Scientist: How does a small protein grip a surface where exposed aromatic and aliphatic side chains lie beside acidic loops? Covering the greasy parts can pay, but stripping water from a charge is costly unless a partner replaces it. That is the problem posed by this matrixin family metalloprotease from Weissella confusa.

The target sequence is MKFIKGLAGIITATALLVNTTIVDAATWAYSNLNASETVVAYSADYPAQTAAAAAYWNSLAGTTVVAVTNNQADATVTIEKKDTPAGDADPNVALTYAPNGITDIYPSRIASQGVDLQTVITHELGHSLGLDHDAGSTLMAPAGGQLGGQAHDYQTLKADLASHGRQLDNPAYESANSGASSQASSS

Our starting minibinder is MEDKVYKNEKFKELMDDEGYYLYDYRYVKKNDAYMVFLKRKDDGEKLVFNLSLDGKTVTDIIPIQ

Here is the predicted structure of the unmutated complex.
């Protein structure tokens, strides 16, 4: 019974303009980062899950990288529930449209595929932070959706935010990557 | 809005040259624009673009994975 629940959920798709179809790319061309390189998330439909997903990324980063707002006008991304049409065959449990600041969550597909709603929302906020599907990640894997593997995801998030001019330094994860030749970052 | 989509030159190109058809559109207040959702007849590939309210300006053409 439970390993049936453990069947890999359908990959949460991203809307991606650039030919970054290279599945090994850890980051993509879009984000919902504001001028302070912070995602500001709003959800009327999933306020508790959005707050928990924000807390997950902030704990990983060691600082606030996802802020939660109760004012949609301040948000860089809105996370919303979407109903499915009759005869729905689309496997995508969620889609983030970064240029539009929208993340659609499909609860009927989540339920039918036996994936975890909290994990789906946490994964989608990774896309808002600028992370693409990442075969080395448990959370950002194309077929995945399990929390965990934070040491890997920290390095990807750090590199992503560094490309936007924001440096992370979470001591809990810095030693895990000390051999990754970060010395090339003297610029 | 659908009338303006069908008159748009990029949409006509996508339809005539690539076999896309319009299957949905959605106003987005944040962009003050319409998201225009297209699906390709041959393989079901989907994409979305933003269309200005006058139907003339297309931005952010994104494949839907």
């Amino acid at each position: 019974m439970k390993f049936i629940k453990g069947l890999a959920g359908i990959i949460t798709a991203t809307a991606l303009l650039v030919n970054t179809t290279i599945v090994d790319a850890a980051t993509w061309a879009y984000s919902n980062l504001n001028a302070s390189e912070t995602v500001v998330a709003y959800s009327a439909d999933y306020p508790a899950q959005t707050a928990a997903a924000a807390a997950y990324w902030n704990s990983l980063a060691g600082t606030t990288v996802v802020a939660v707002t109760n004012n949609q006008a301040d948000a860089t991304v809105t996370i919303e529930k979407k109903d499915t049409p009759a005869g729905d065959a689309d496997p995508n449990v969620a889609l983030t449209y970064a240029p539009n600041g929208i993340t659609d969550i499909y609860p009927s597909r989540i339920a039918s595929q036996g994936v975890d709603l909290q994990t789906v929302i946490t994964h989608e906020l990774g896309h808002s932070l600028g992370l693409d599907h990442d075969a080395g990640s448990t959370l950002m894997a194309p077929a995945g959706g399990q929390l965990g593997g934070q040491a890997h995801d920290y390095q990807t998030l750090k590199a992503d935010l560094a490309s936007h001019g924001r440096q992370l330094d979470n001591p809990a994860y810095e030693s895990a990557n000390s051999g990754a030749s970060s010395q090339a970052s003297s610029s | 809005m659908e009338d303006k989509v069908y008159k748009n030159e990029k949409f006509k190109e996508l339809m005539d040259d690539e076999g896309y058809y319009l299957y949905d559109y959605r106003y987005v207040k944040k962009n003050d624009a319409y998201m225009v959702f297209l699906k390709r007849k041959d393989d079901g590939e989907k994409l979305v673009f933003n269309l200005s309210l006058d139907g003339k300006t297309v931005t952010d053409i994104i494949p839907i994975q």

Colleague: The structures and the effect of every sequence change are inferred from computer predictions, not measured. In the starting model, binder strands lie across the target's Tyr97, Asn100 and Ile102, with salt bridges to its Glu80, Asp90 and Asp104.

Scientist: The first trial makes Lys46→Arg in the binder's third strand and Pro63→Ser in its tail. The lysine pairs with target Asp90, and the proline rests against target Leu16. Is this variant a stronger binder?

Colleague: Yes, it is predicted to be stronger, and becomes the current lead. The binder shifts, Arg46 hydrogen-bonds to target Asn92, and Ser63 only grazes target Ile10. Arginine's reach or a freer tail could be responsible.

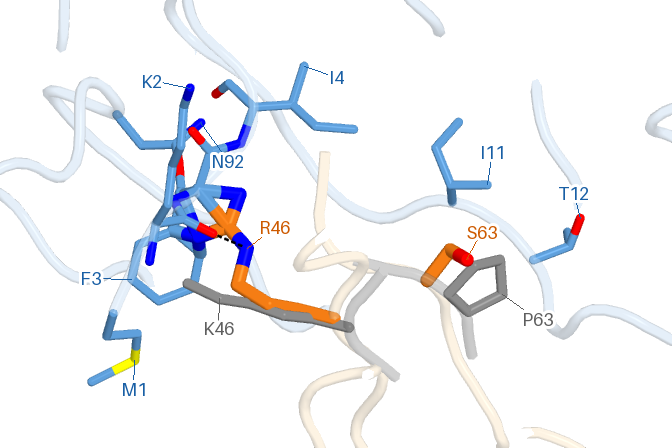
Lys46→Arg and Pro63→Ser with target residues including Ile11, Thr12 and Asn92, showing old side chains in gray, new ones in orange and the target's in blue. Dashes in these pictures mark polar contacts in a single prediction; the description keeps to bonds found in a majority of the models.

Scientist: Next come Arg46→Ser, replacing that partner of target Asn92, and Ile61→Val, at a loop residue that brushes target Tyr30. Does the binder attach better than before?

Colleague: No, it is predicted to attach less well. Ser46 has no lasting contact, Val61 skims target Leu17, and in the shifted pose binder Ile62 leaves target Tyr30. Serine is probably too short to do arginine's job.

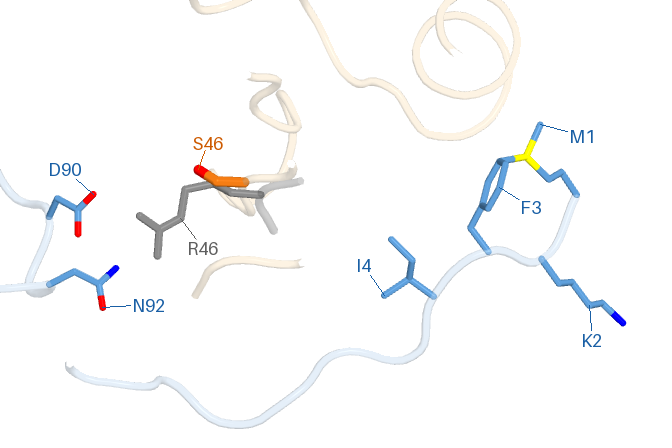
Arg46→Ser, with target Asp90, Asn92 and Met1 through Ile4.

Scientist: Is the current lead improved by Tyr23→Arg with Arg46→Phe? Tyr23, in the first strand, has no stable partner, while Arg46 has its bond to target Asn92.

Colleague: It appears not; predicted binding worsens sharply. No reliable placement emerges, so there are no contacts to interpret. Phenylalanine cannot supply arginine's hydrogen bond, but either substitution could be at fault.

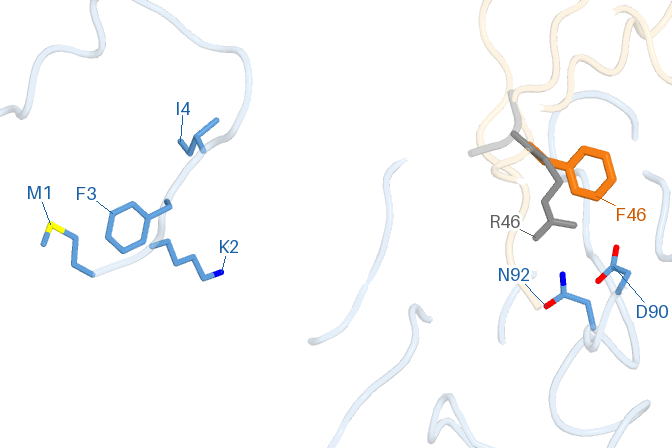
Arg46→Phe, with target Asp90, Asn92 and Met1 through Ile4.

Scientist: Third-strand Val48 sits against target Tyr97, and the tail's Ile64 against target Leu95 and Tyr97. Is the variant with Val48→Trp and Ile64→Phe stronger?

Colleague: No, the prediction is weaker. Phe64 keeps the same partners, and Trp48 spreads from target Tyr97 onto Pro99 and Asn100. Binder Asn31 and Arg46 also gain packing, but the pose moves, so the larger rings may be displacing a better fit.

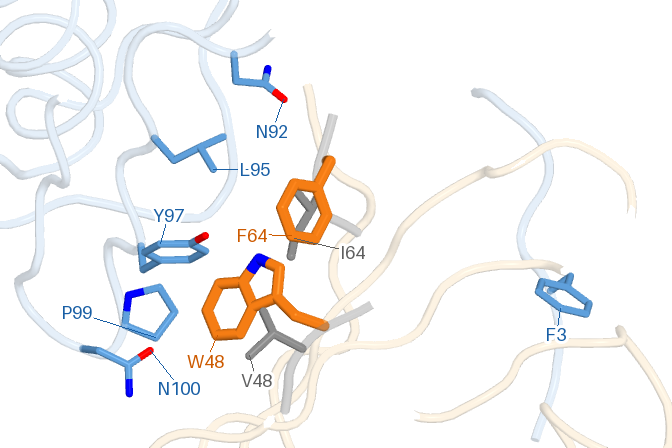
Val48→Trp and Ile64→Phe, with target Leu95, Tyr97, Pro99 and Asn100.

Scientist: Loop residue Lys30 hydrogen-bonds to the backbone of target Thr76, and Arg46 still bonds to target Asn92. After Lys30→Gln and Arg46→His, does the binder attach better?

Colleague: No, far less well in the prediction, with no trustworthy pose. Both substitutions shorten a side chain and largely remove its positive charge, which may matter beside an acidic surface.

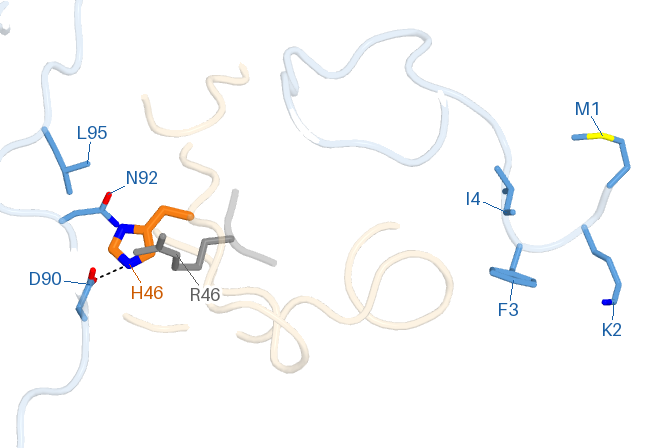
Arg46→His, with target residues including Asp90, Asn92 and Leu95.

Scientist: Loop residue Asn31 hydrogen-bonds to target Asn100 and the backbone of Pro99, while second-strand Phe37 lies against target Tyr97. Do Asn31→Val and Phe37→Ile improve the binder?

Colleague: It appears so: predicted binding improves, making this the current lead. Val31 nestles against target Asn100, and Ile37 stays on Tyr97. As the binder resettles, its Tyr23 meets target Pro85 and hydrogen-bonds to Asp88 and Arg109. Some contacts go, including binder Arg46's bond to target Asn92. The compact pair may allow better seating, though neither can be credited alone.

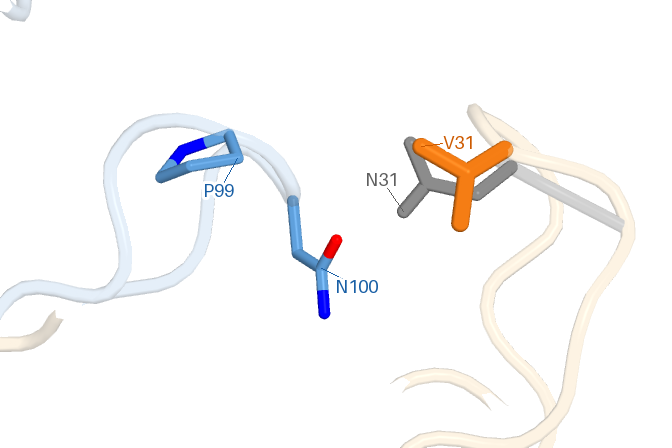
Asn31→Val, with target Pro99 and Asn100.

Scientist: Third-strand Asn50 hydrogen-bonds to target Asn100, and Ile61 now leans on target Pro99. Do Asn50→Tyr and Ile61→His give a stronger binder?

Colleague: No, it is predicted to be much weaker, and its position is uncertain. Two rings may crowd this turn of the target, while also sacrificing a well-matched amide partner.

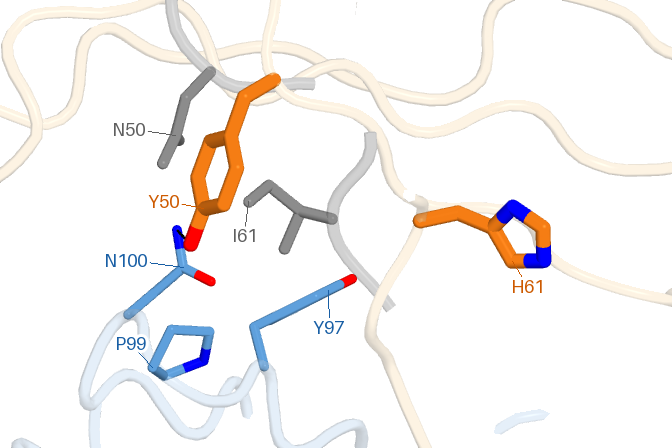
Asn50→Tyr and Ile61→His, with target Tyr97, Pro99 and Asn100.

Scientist: In the tail, Ser63 now touches target Tyr97. Gln65 lies against target Asn92, and its backbone hydrogen-bonds to His123 of the target's zinc-binding motif. Does attachment improve with Ser63→Ala and Gln65→Ser?

Colleague: No, it is modelled about as before, so the current lead stays. Both positions keep their contacts, and Ser65 adds a hydrogen bond to target Asn92, while binder Met35 and Ile62 lose some packing. Neither the serine hydroxyl nor the glutamine amide seems essential.

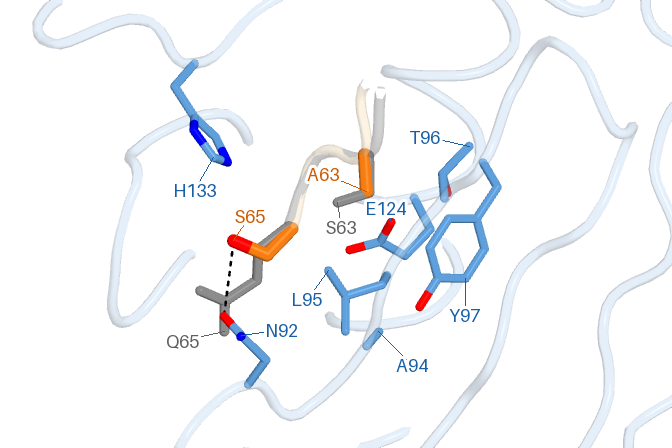
Ser63→Ala and Gln65→Ser, with target residues including Asn92, Leu95 and Tyr97.

Scientist: First-strand Val28 covers target Asn100 and Ile102, and Val31 also meets Asn100. Is the binder improved by Val28→His and Val31→Ile?

Colleague: It appears not; computed binding falls steeply, and no dependable pose remains. Both side chains grow, so space may be tight, and histidine is a more polar neighbor for target Ile102.

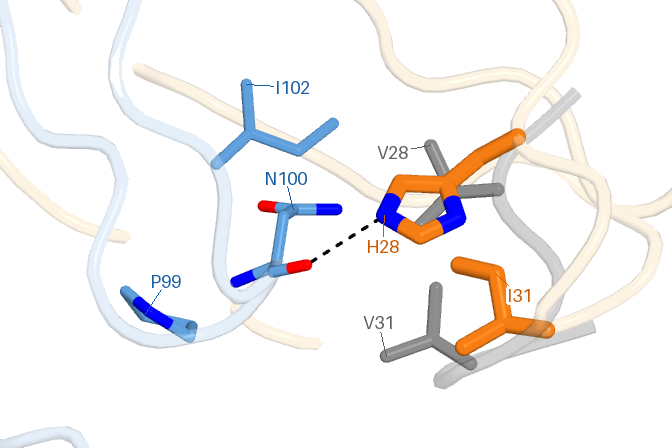
Val28→His and Val31→Ile, with target Pro99, Asn100 and Ile102.

Scientist: Now Val31→Asn restores the original residue beside target Asn100. With it comes Met35→Phe, at a second-strand position spanning target Tyr97, Asn100 and Ile102. Is that variant stronger?

Colleague: No, it is expected to be far weaker. Phe35 keeps methionine's partners, but Asn31 hardly reaches target Pro99 and Asn100. Binder Tyr23 loses its bond to target Asp88, and binder Val28 leaves target Ile102. The rigid ring may fit poorly, or asparagine may not suit this seating.

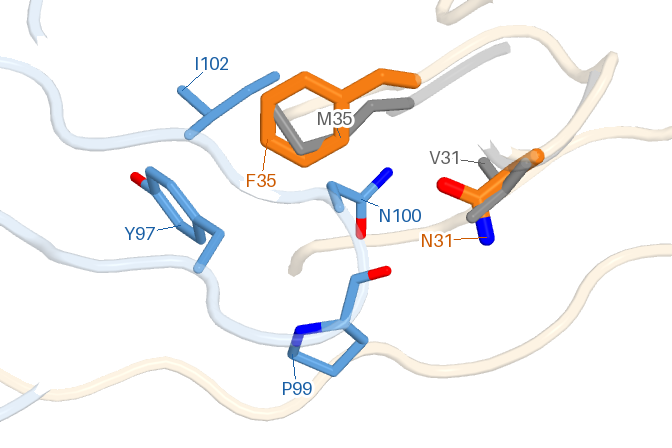
Val31→Asn and Met35→Phe, with target Tyr97, Pro99, Asn100 and Ile102.

Scientist: Tyr23 lies along target Pro85 and Asp88, hydrogen-bonding to Asp88 and Arg109, and Ile37 contacts target Tyr97. Does the binder attach better after Tyr23→Gln and Ile37→Thr?

Colleague: No, less well, according to the prediction. Gln23 merely brushes target Pro85 and Asp90, Thr37 holds no lasting contact, and binder Arg46 loses a hydrogen bond to target Tyr97. Smaller, more polar side chains probably leave both patches poorly covered.

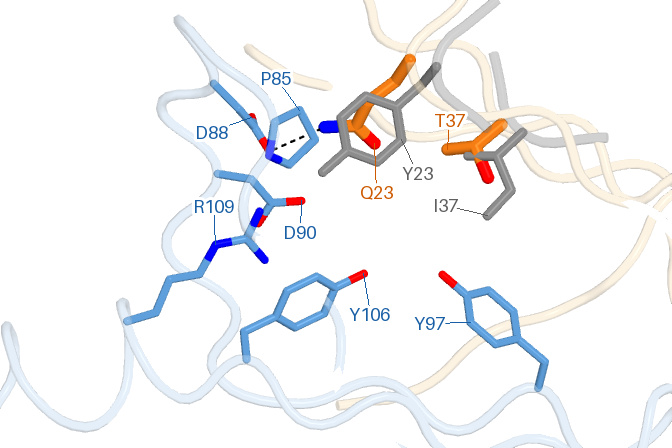
Tyr23→Gln and Ile37→Thr, with target Pro85, Asp88, Tyr97 and Arg109.

Scientist: First-strand Arg26 forms salt bridges with target Glu80 and Asp104, despite lying against positive Lys82. Loop residue Ile62 touches target Trp28, Tyr30 and Pro99. Are Arg26→Phe and Ile62→Pro an improvement?

Colleague: It appears not; modelled binding worsens. Phe26 settles on target Ile102, which binder Met35 leaves, while Pro62 keeps target Tyr30 and Pro99 but not Trp28. Losing the salt bridges is the likeliest cost.

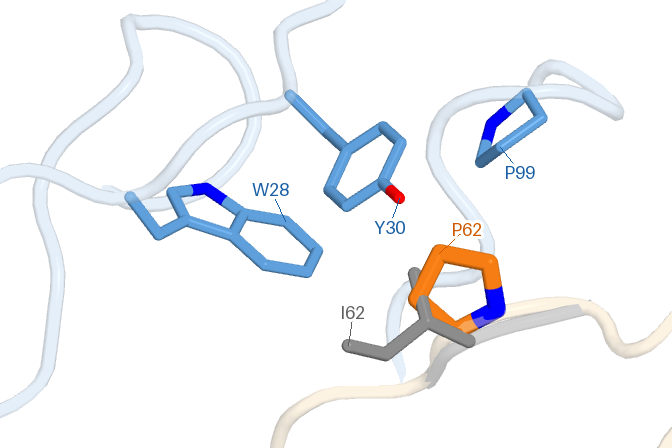
Ile62→Pro, with target Trp28, Tyr30 and Pro99.

Scientist: The next trial pairs Ile62→Pro with Gln65→Asp, starting from the same Ile62 contacts and with Gln65 at target Asn92 and His123. Is this a stronger binder?

Colleague: Yes, stronger in the prediction, and it becomes the current lead. Pro62 again meets target Tyr30 and Pro99. Asp65 retains the backbone bond to target His123 and touches Leu95 as well as Asn92. Proline may steady the tail, or aspartate may fit better. The result also points to Arg26→Phe as the previous trial's liability.

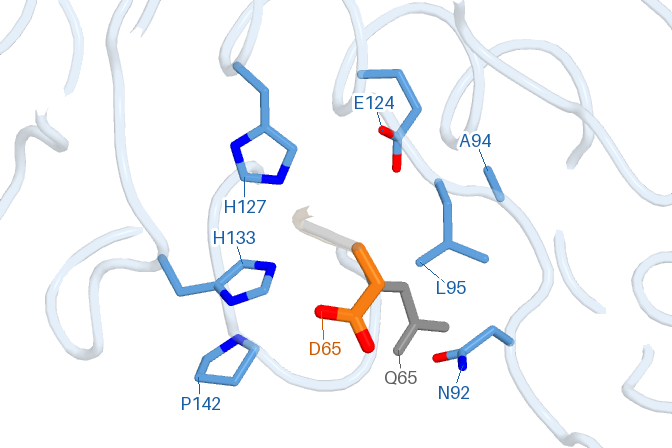
Gln65→Asp, with target residues including Asn92, Leu95, Glu124 and His127.

Scientist: Arg46 now pairs with target Asp90, lies against Leu95 and hydrogen-bonds to Tyr97, close to positive Arg109. Val48 still touches target Tyr97. Do Arg46→Lys and Val48→Ile make the binder attach better?

Colleague: No, predicted attachment is about as before, and the current lead stands. Lys46 keeps the salt bridge without the Leu95 and Tyr97 contacts, and Ile48 stays on target Tyr97. A long positive side chain may supply most of what position 46 needs.

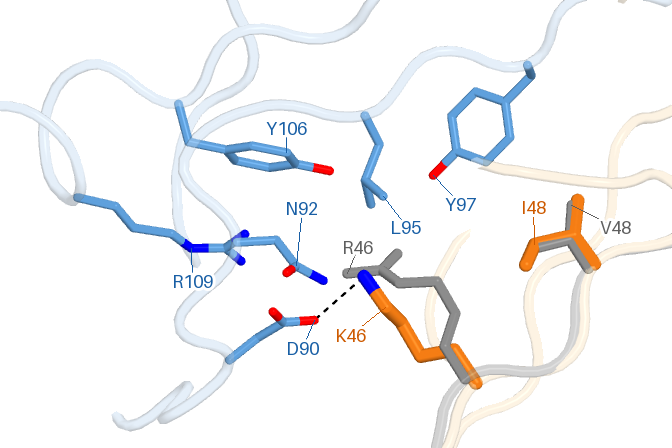
Arg46→Lys and Val48→Ile, with target Asp90, Leu95, Tyr97 and Arg109.

Scientist: What about Val48→Ile, again beside target Tyr97, with Thr59→Gln, at a fourth-strand position lacking any regular target contact? Is the binder improved?

Colleague: It appears not; computed binding worsens. Ile48 still meets target Tyr97, and Gln59 finds no partner, so the contacts don't explain the decline. Threonine's preference for strands might matter.

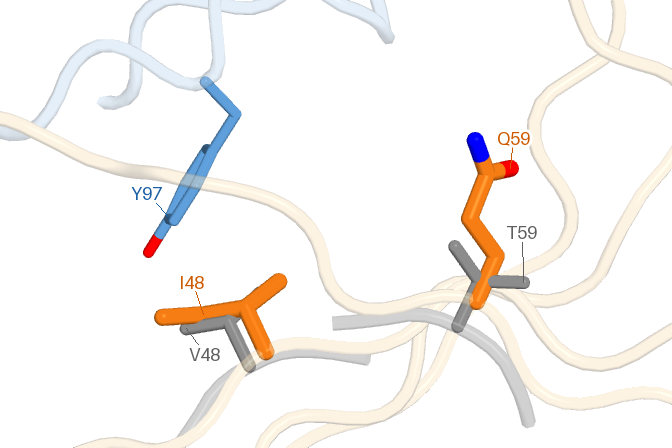
Val48→Ile and Thr59→Gln, with target Tyr97.

Scientist: Take Arg46→Lys, at the residue touching target Asp90, Leu95 and Tyr97, with Pro62→Ile, where proline meets target Tyr30 and Pro99. Is that variant stronger?

Colleague: No, it is predicted to be weaker. Lys46 keeps only the salt bridge, Ile62 trades target Pro99 for Trp28, and binder Lys30 loses its bond to target Thr76. Since lysine was tolerated alongside Ile48, losing proline's rigidity is a plausible cause, though unproven.

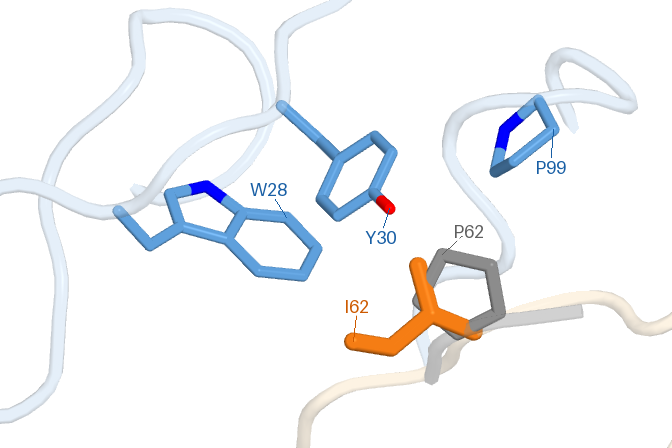
Pro62→Ile, with target Trp28, Tyr30 and Pro99.

Scientist: Which design comes out best overall?

Colleague: The one carrying Lys46→Arg, Pro63→Ser, Asn31→Val, Phe37→Ile, Ile62→Pro and Gln65→Asp. It is predicted to bind far better than the start, with a confidently modelled interface.

Its sequence is MEDKVYKNEKFKELMDDEGYYLYDYRYVKKVDAYMVILKRKDDGERLVFNLSLDGKTVTDIPSID

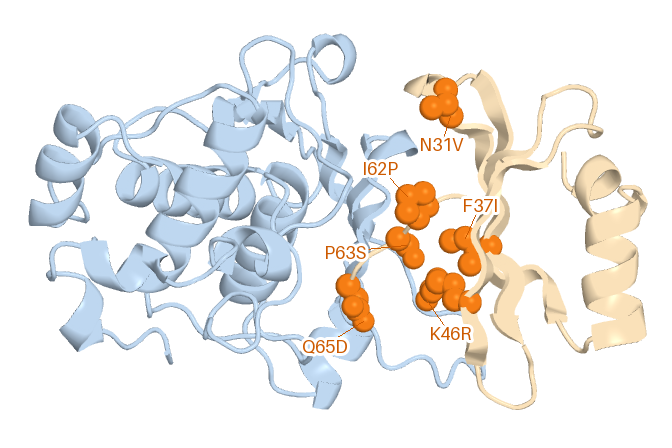
The whole final complex, with the target pale blue, the binder pale orange and side chains that differ from the start as orange spheres.

Scientist: So what does this target want from a binder?

Colleague: The predictions favor modest nonpolar side chains over the target's Tyr97, Asn100 and Ile102: binder Val28, Val31, Met35, Ile37 and Val48, with Asn50 as a hydrogen-bonding partner for target Asn100.

Around that core, they favor long positive side chains facing acids: binder Arg26 at target Glu80 and Asp104, and arginine or perhaps lysine at position 46 by target Asp90. Binder Lys39 also pairs with target Asp88 and Asp90, and Tyr23 offers both a ring for target Pro85 and hydrogen bonds to Asp88 and Arg109.

In the tail, they favor Pro62 with Asp65. Between them, binder Ile64 touches target Trp28, His127 and Asp132 and bonds backbone to backbone with Thr96.

Because substitutions came in pairs, the cautions are inferences: avoid new rings in the core, polar replacements for its nonpolar residues, and loss of the positive charge at binder positions 26 and 46.